# Designing a nanobody against a DUF1330 protein

The target, a DUF1330 domain-containing protein from Alphaproteobacteria: MSVMQKHDLEKYAEYSAQGFVSLNGIECEVIVGEGIELLEGAPPGSSVVIIRFPDNDAAMRWYRSEAYQKAIPMRHAAADTAFVLHFTDNK

The starting nanobody: QVQLVESGGGLVQAGGSLRLSCAASGFTYPIVAVYWYRQAPGKEREWVAAISIRLGITRYADSVKGRFTISRDNAKNTVYLQMNSLKPEDTAVYYCNVFTADDDDDVEKYWGQGTQVTVSA

The predicted pose of the binder on its target:
Amino acid sequence: MSVMQKHDLEKYAEYSAQGFVSLNGIECEVIVGEGIELLEGAPPGSSVVIIRFPDNDAAMRWYRSEAYQKAIPMRHAAADTAFVLHFTDNK
Amino acid sequence: QVQLVESGGGLVQAGGSLRLSCAASGFTYPIVAVYWYRQAPGKEREWVAAISIRLGITRYADSVKGRFTISRDNAKNTVYLQMNSLKPEDTAVYYCNVFTADDDDDVEKYWGQGTQVTVSA
């Protein structure tokens, strides 16, 4: 799960294209939210991406992959990243 | 040689429809994403819609959601922007921005020259 504030939409498009390429052949569900409405608390950003993987190892292999790691500088150039976090559902 | 050609712009009355095309030819590597942008006179270029080709994910700016639809022709390297219920504020030059991925999964981007859309009251 990542939450960010985009400040360069064209550079963000480069990151997004590279990020989706890094998911090639990986079983996952991708949810992209724009214009987050804050109901309570302090606003962390206005954009959210959630990727659901079949297991924790799959998520971490993707995050640490060369294909995704080379996209990270593009994200930093295009957006202020509030956080990127990994968590396991409790099952 | 790599070519990226936008077409389908023109003059239409408010409430009308247009279908923009972004046709790609001469590309060595597959297209992985397409973005549509627009720029009205005196305004900054704004994002309109996007498609992630392999995942089939489409996204739209709030100002066009429910009116515009981005789609792809599976038999051609062509992406479409169907624009319905057009309004005078949709008047702009529309640009397609195409991304390819090479064998090392490095992404490259290409811009079309734009197509004019004019919506009269």

The site follows a target helix from acidic Glu10 and Glu14, past small Ala17, to hydrophobic Phe20 and Val21. It extends onto the target's Asn24 loop, a strand carrying Val30, Val32 and Glu34, and Lys70 in another helix. The binder's CDR3 lies along the main helix, while CDR2 reaches the loop and strand.

All structures and binding outcomes here are computed, not measured. Each variant is compared with the working design, the best so far. Numbering is sequential along each chain, without an antibody scheme.

## S52L/R54H

S52L/R54H leaves predicted binding about the same. The binder's Leu52 rests against target Phe20, as serine did. His54 keeps the old arginine's contact with target Asn24 but loses its hydrogen bond, suggesting that this bond is dispensable. The starting sequence remains the working design.

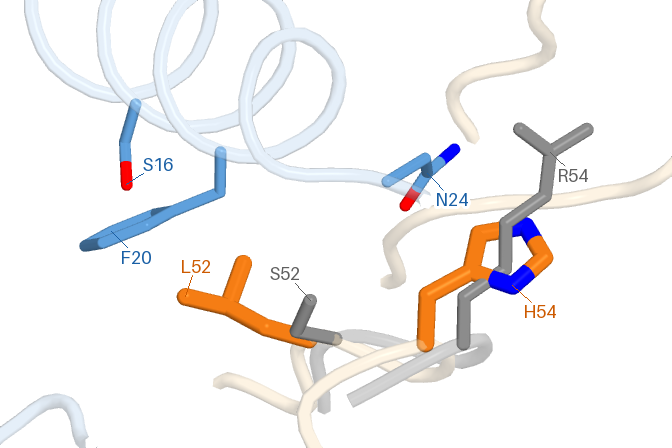
R54H and S52L near target Ser16, Phe20 and Asn24, with old side chains gray, new ones orange and target residues blue. The close-ups each come from a single predicted structure, whose polar contacts are dashed; the text follows the consensus of the predictions, so the two can differ.

## R59N/D105W/D106N

R59N/D105W/D106N is less likely to bind, by the model. The replacements remove the charges that paired with target Glu34 and Lys70 and put a bulky ring where Asp105 met target Val21. Any of these could matter, but no reliable complex emerges to show which. The variant is dropped.

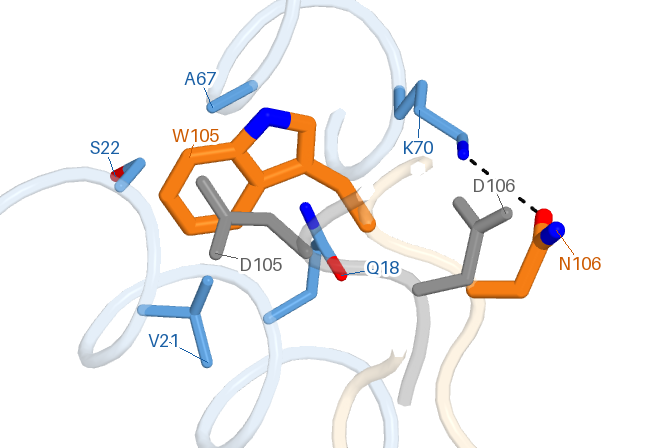
D105W and D106N near target Gln18, Val21 and Lys70.

## V32Y/F99I/D106R

With V32Y/F99I/D106R, the modelled interaction holds roughly steady. The binder's Tyr32 keeps contact with target Val21 and adds a hydrogen bond to Asn24. Ile99 retains target Ala17 but loses Ala13 and Glu14, and Arg106 turns a salt bridge with target Lys70 into a meeting of like charges. Gains and losses may cancel, and nothing is carried forward.

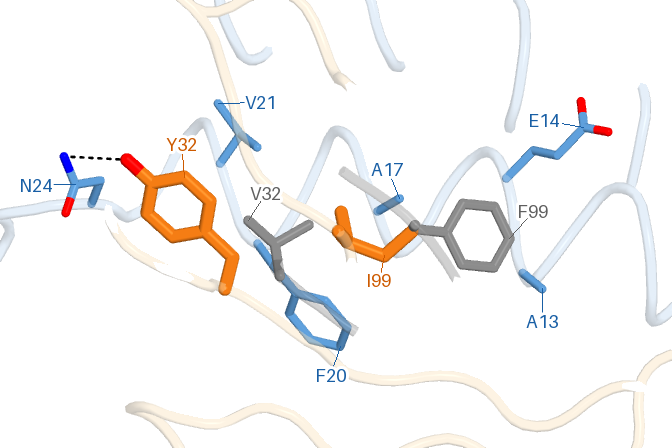
V32Y and F99I near target Ala13, Glu14, Ala17, Val21 and Asn24.

## A33F/I57M

The modelled interface deteriorates with A33F/I57M, and neither replacement is kept. The binder's Ala33 only grazed target Ala17, while Ile57 lay against target Phe20 and Val30. A ring may crowd the helix, or flexible methionine may fit less well than branched isoleucine, but the variant's placement is too uncertain to tell.

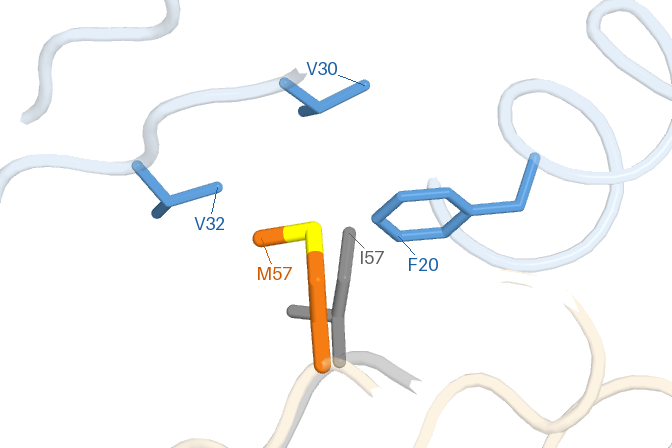
I57M near target Phe20, Val30 and Val32.

## V32L/S52T

V32L/S52T is expected to be a much weaker binder and is discarded. The binder's Val32 and Ser52 touched target Val21 and Phe20, respectively. Each replacement adds just one carbon, and with no dependable structure for the variant, the contacts do not explain so large a loss.

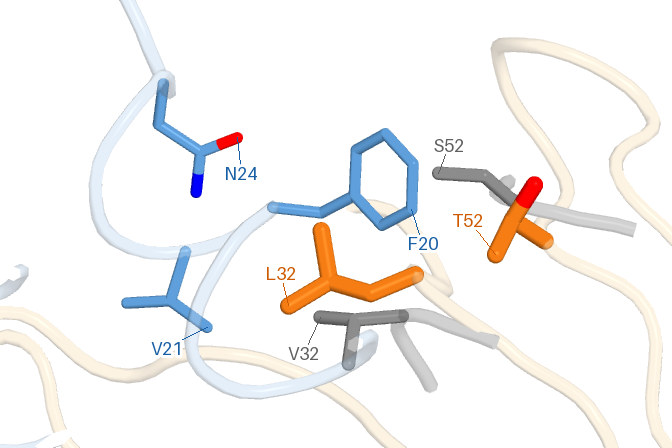
V32L and S52T near target Phe20, Val21 and Asn24.

## R54T/D106Q

R54T/D106Q makes little difference to predicted binding. Thr54 still touches target Asn24 without the hydrogen bond, and Gln106 only brushes target Gln18 and Lys70. The salt bridge from the binder's Asp106 therefore seems inessential, perhaps because pairing two charges costs them favorable contact with water. The working design stands.

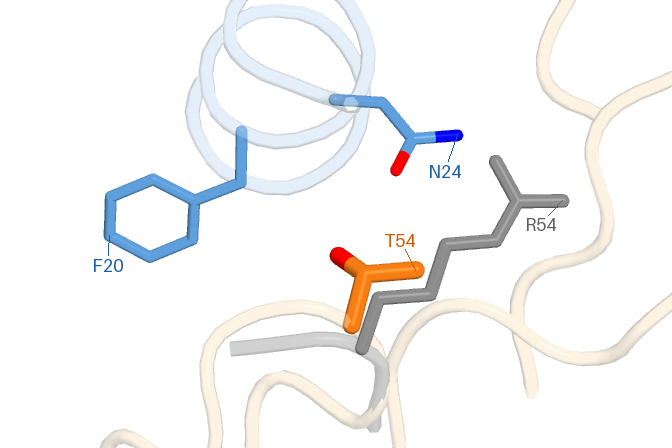
R54T near target Phe20 and Asn24.

## R54S/I57L/F99L

Predicted binding is far weaker for R54S/I57L/F99L, which is set aside. The original side chains met the target at Asn24, at Phe20 and Val30, and around Ala17, and the variant cannot be placed reliably. Leucine preserves hydrophobicity but changes shape, which may matter when separate parts of an interface are altered together.

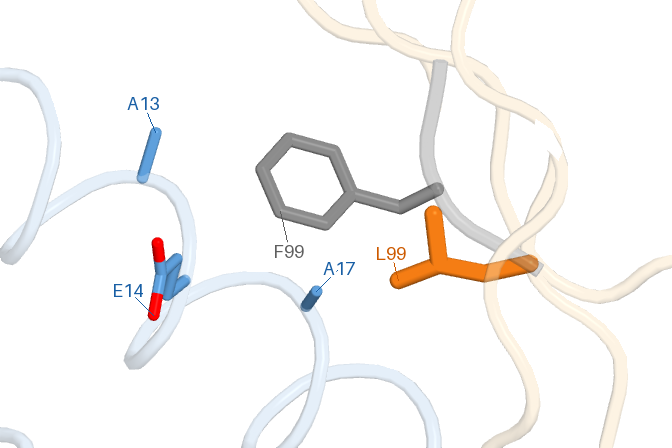
F99L near target Ala13, Glu14 and Ala17.

## Y35N/F99W/D104L

With Y35N/F99W/D104L, the modelled interaction gets weaker, so the working design stays. The binder's Tyr35 and Phe99 both lay against target Ala13, and Asp104 had a backbone hydrogen bond with target Lys70. The new contacts are uncertain, though tryptophan could be too large for the space beside the helix.

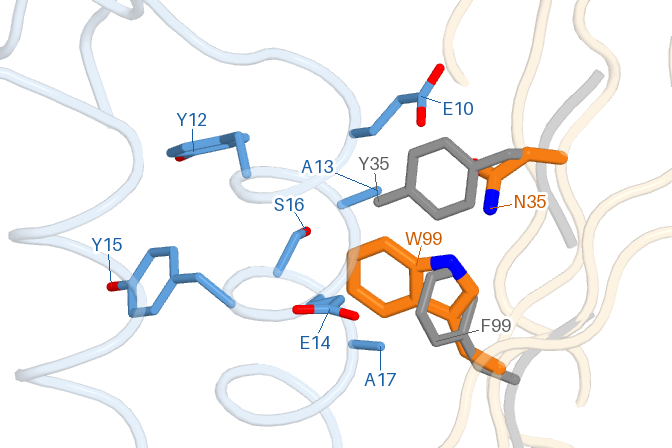
F99W and Y35N laid onto the earlier design's pose, near target Ala13, Glu14 and Ala17.

## L55F/A101D/K109Y

L55F/A101D/K109Y is about as likely to bind as the working design, by the model. Where Leu55 reached only target Phe20, Phe55 also reaches Leu23, Cys28 and Val30. Asp101 adds a hydrogen bond to target Asn24, but Tyr109 gives up lysine's salt bridge to target Glu14 and finds no lasting contact. That loss may offset the broader hydrophobic packing. The variant is not adopted.

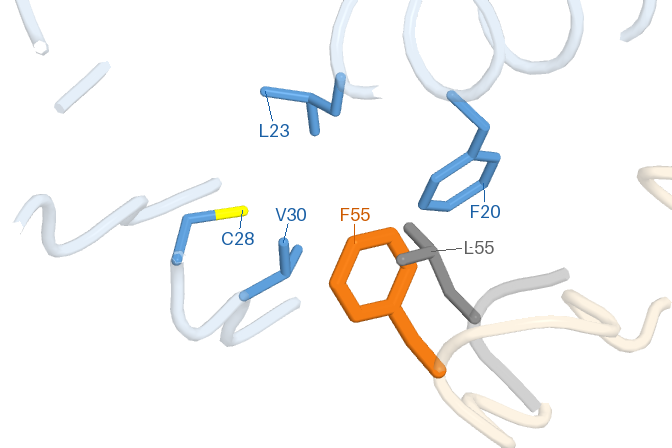
L55F near target Phe20, Leu23, Cys28 and Val30.

## L55F/D106N/V107A

With L55F/D106N/V107A, predicted binding is much stronger, and this becomes the working design. Phe55 again spreads across target Phe20, Leu23, Cys28 and Val30, while neighboring Arg54 gains a hydrogen bond to the backbone of target Leu23. Asn106 exchanges the salt bridge with target Lys70 for a hydrogen bond. Ala107 keeps valine's contacts with target Ala17 and Gln18, including the backbone hydrogen bond.

The ring plausibly suits this hydrophobic patch, yet the previous variant had it without a net gain. The accompanying CDR3 residues therefore probably matter too.

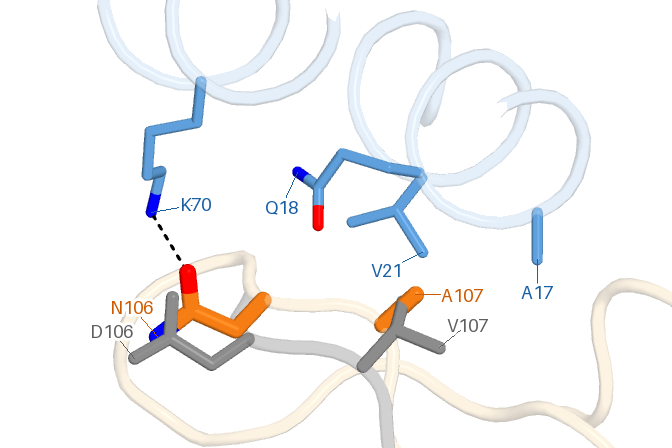
V107A and D106N near target Ala17, Gln18, Val21 and Lys70.

## Y35Q/D105N

Y35Q/D105N leaves the modelled interaction essentially level and is not kept. Gln35 touches target Ala13 but loses tyrosine's hydrogen bond to its backbone. Asn105 trades a backbone bond with target Gln18 for hydrogen bonds to Val21, Ser22 and Asn24. Meanwhile, the binder's Arg45 loses its salt bridge to target Glu10, so the new bonds may merely compensate for old ones.

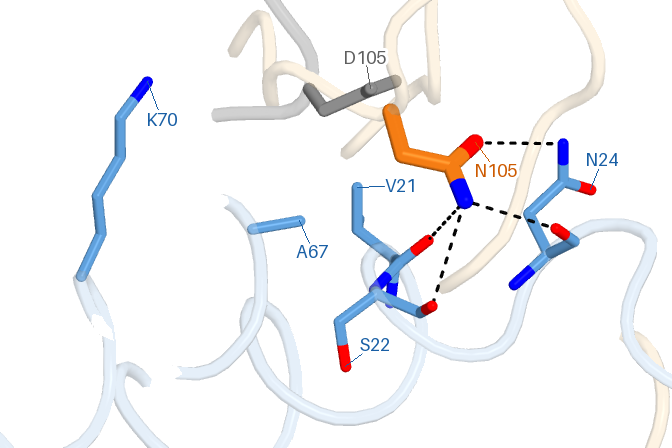
D105N near target Val21, Ser22 and Asn24.

## R54M/F55M/I57F

The modelled interface deteriorates sharply with R54M/F55M/I57F, and the variant is dropped. Arg54 bonded to the backbone of target Leu23 and Ile26, which methionine's side chain cannot do in the same way. The binder's Phe55 and Ile57 covered the adjoining hydrophobic patch. No trustworthy arrangement emerges, possibly because CDR2 loses its polar anchoring and its shape match together.

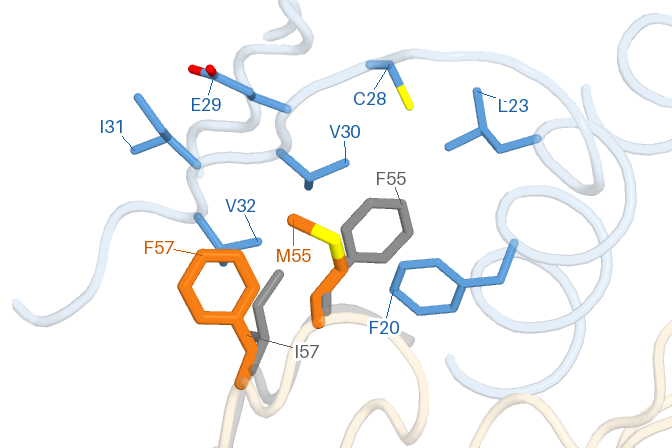
F55M and I57F laid onto the earlier design's pose, near target Phe20, Leu23, Cys28, Val30 and Val32.

## Y35V/R59F

Y35V/R59F is expected to bind about as well as the working design, which stays in place. Val35 scarcely reaches target Ala13, and Phe59 keeps contact with target Val32 but loses the salt bridge to Glu34. Removing the binder's Arg59 also removes a positive charge near target Lys6, which may balance that loss.

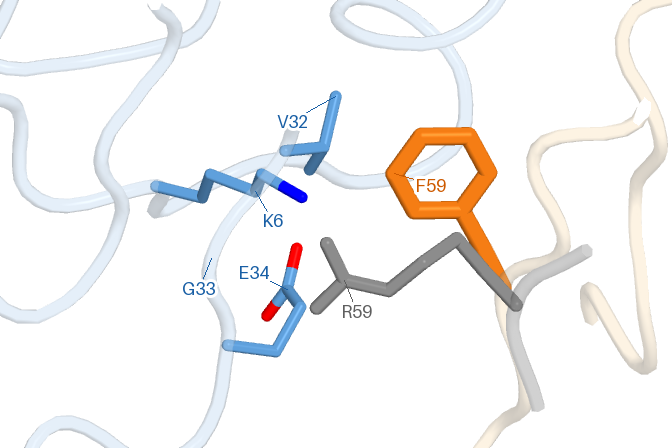
R59F near target Lys6, Val32 and Glu34.

## F55V/F99S/A101L

F55V/F99S/A101L is far less likely to bind, by the model, and is discarded. It strips away the binder rings that covered the target's Phe20 patch and the helix at Glu14 and Ala17, while enlarging the side chain beside target Val21. Lost hydrophobic packing is a reasonable explanation, although the new geometry is unresolved.

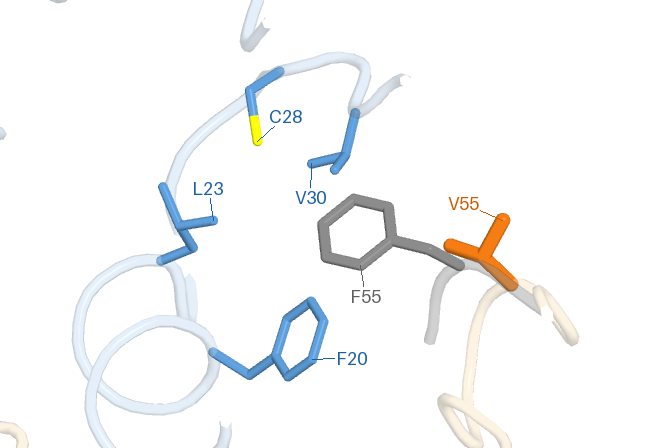
F55V laid onto the earlier design's pose, near target Phe20, Leu23, Cys28 and Val30.

## Y35T/S52I

The modelled interface improves with Y35T/S52I, and both replacements join the working design. Thr35 hardly touches target Ala13, giving up tyrosine's packing and hydrogen bond. Ile52 meets target Phe20 with more nonpolar surface than serine offered, and the binder's Arg59 gains a hydrogen bond to target Ser16, though Phe55 loses target Leu23.

A better match to the target's ring is plausible, but neither replacement is tested alone, and leucine at binder position 52 brought no gain in an earlier combination.

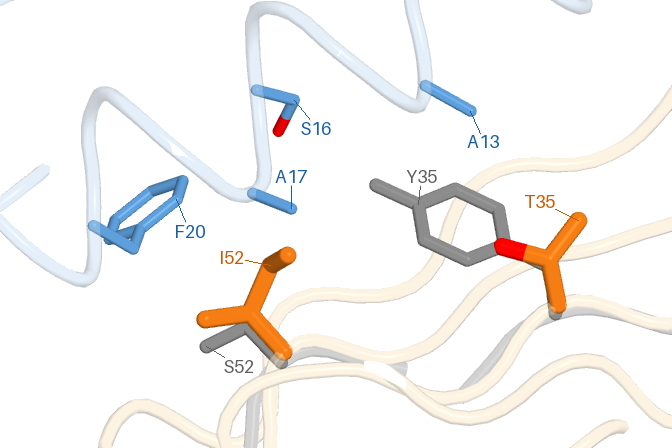
Y35T and S52I near target Ala13, Ser16, Ala17 and Phe20.

## V32L/R54D

V32L/R54D makes predicted binding much weaker and is not retained. The binder's Val32 sat against target Phe20 and Val21, and Arg54 bonded to the target backbone at Leu23 and Ile26. Short, negative aspartate is a poor partner for backbone carbonyls, and Leu32 has appeared in a large loss before. Either replacement could be responsible, as the model settles on no convincing complex.

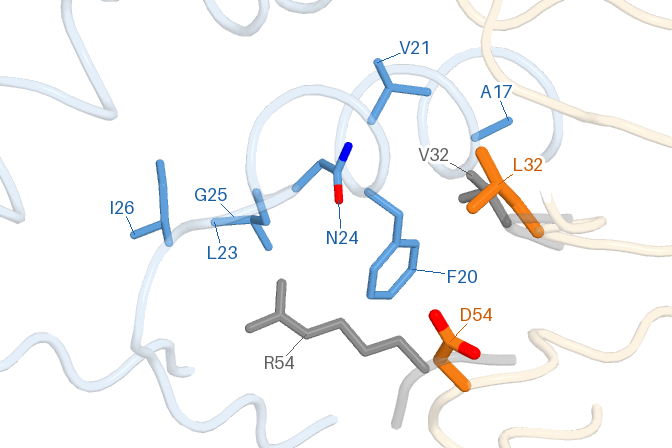
V32L and R54D near target Phe20, Val21, Leu23 and Ile26.

## G56D/N106D/A107V

With G56D/N106D/A107V, the modelled interaction gets weaker, and the working design is unchanged. Asp56, like glycine, makes no persistent target contact. Asp106 restores the salt bridge to target Lys70, while Val107 adds contact with target Val21 but loses the backbone hydrogen bond to Gln18. Valine's bulk may shift CDR3 on the helix, though replacing glycine could also strain CDR2.

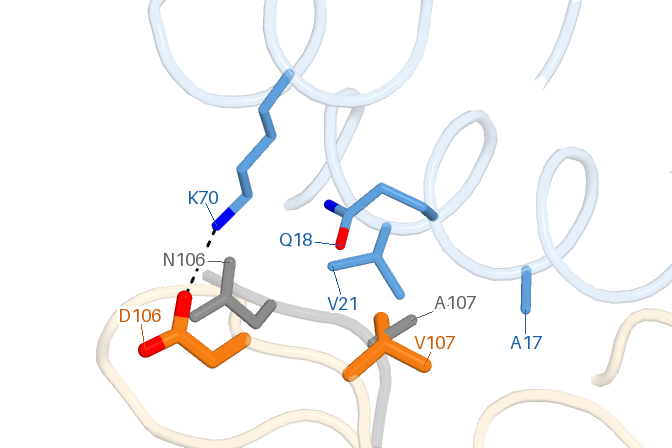
A107V and N106D near target Ala17, Gln18, Val21 and Lys70.

## R54K/N106D/A107V

R54K/N106D/A107V is expected to be a far weaker binder and is set aside. The CDR3 reversions again restore the salt bridge and lose the bond to target Gln18. Lys54 bonds to the backbone of target Leu23 but not Ile26. The larger loss than in the previous variant suggests that arginine's broad, forked tip now matters beyond its charge.

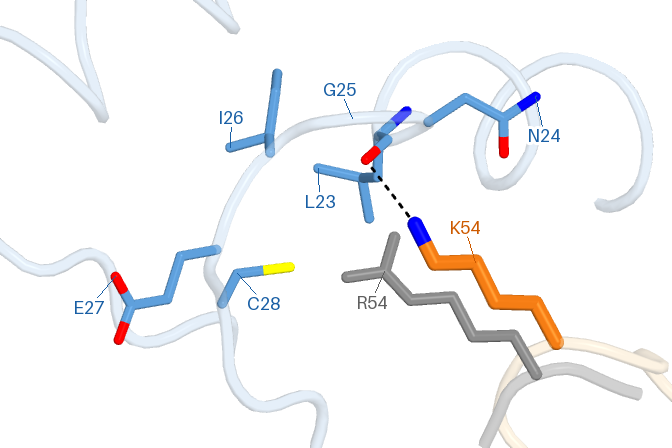
R54K near the target loop from Leu23 to Cys28.

## I57D/R59K

Predicted binding is much weaker with I57D/R59K, so neither replacement is kept. Asp57 retains target Val32 but loses isoleucine's contacts with Phe20 and Val30. Lys59 preserves the salt bridge to target Glu34 while losing the Tyr12 contact and the Ser16 hydrogen bond. A charge beside the hydrophobic patch is probably costly, although arginine's lost contacts may contribute.

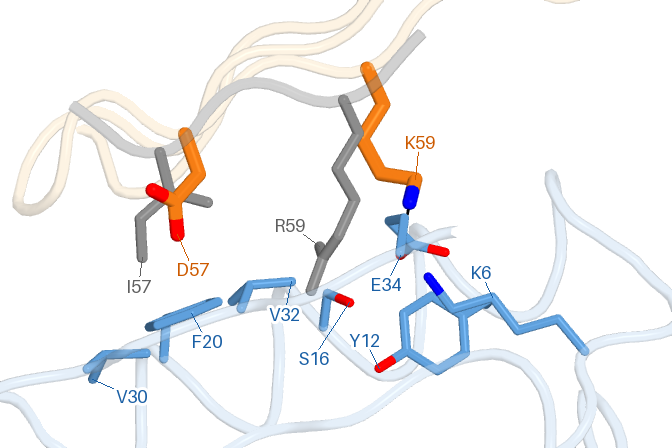
R59K and I57D near target Tyr12, Ser16, Phe20, Val30, Val32 and Glu34.

## Y35T/S52I/L55F/D106N/V107A

The best design overall carries Y35T/S52I/L55F/D106N/V107A. Its predicted binding is much stronger than that of the starting nanobody, and its interface is modelled with confidence.

Its sequence: QVQLVESGGGLVQAGGSLRLSCAASGFTYPIVAVTWYRQAPGKEREWVAAIIIRFGITRYADSVKGRFTISRDNAKNTVYLQMNSLKPEDTAVYYCNVFTADDDDNAEKYWGQGTQVTVSA

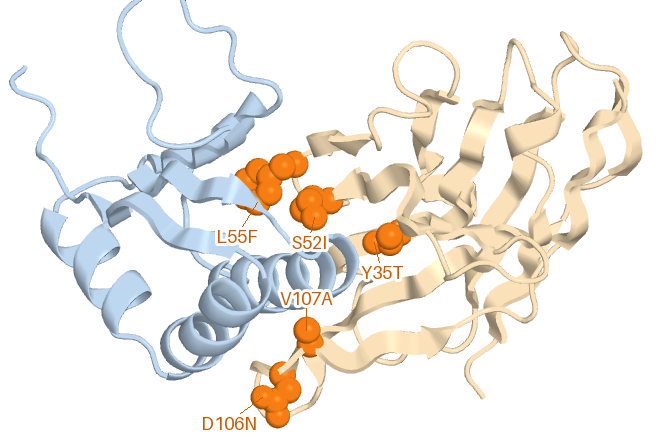
The whole final complex, with the target pale blue, the binder pale orange and side chains that differ from the start as orange spheres.

## What this target wants from a binder

The predictions favor a hydrophobic cluster around target Phe20, built from the binder's Val32, Ile52, Phe55 and Ile57, with the last two extending onto the target's strand. Beside it, they favor Arg54 for hydrogen bonds to the target's loop backbone, although histidine and threonine are tolerated there in the starting design.

Along the helix, the favored binder has hydrophobic Phe99, small Ala107 with its backbone bond to target Gln18, and neutral, polar Asn106 facing target Lys70. Its Arg45, Lys109 and Arg59 pair with target Glu10, Glu14 and Glu34, respectively, though each bridge is lost in some variant with little net effect. Binder position 35 does not need a ring.

The predictions argue against leucine at binder position 32, against exchanging Phe55 for valine or methionine, and against replacing Arg54 once it bonds to the loop backbone. They also disfavor restoring Asp106 and Val107 together, and every variant that alters Ile57 fares worse in the model. Because the replacements always come in combination, these preferences remain inferences, but together they favor close hydrophobic fit and backbone hydrogen bonds over an extra salt bridge.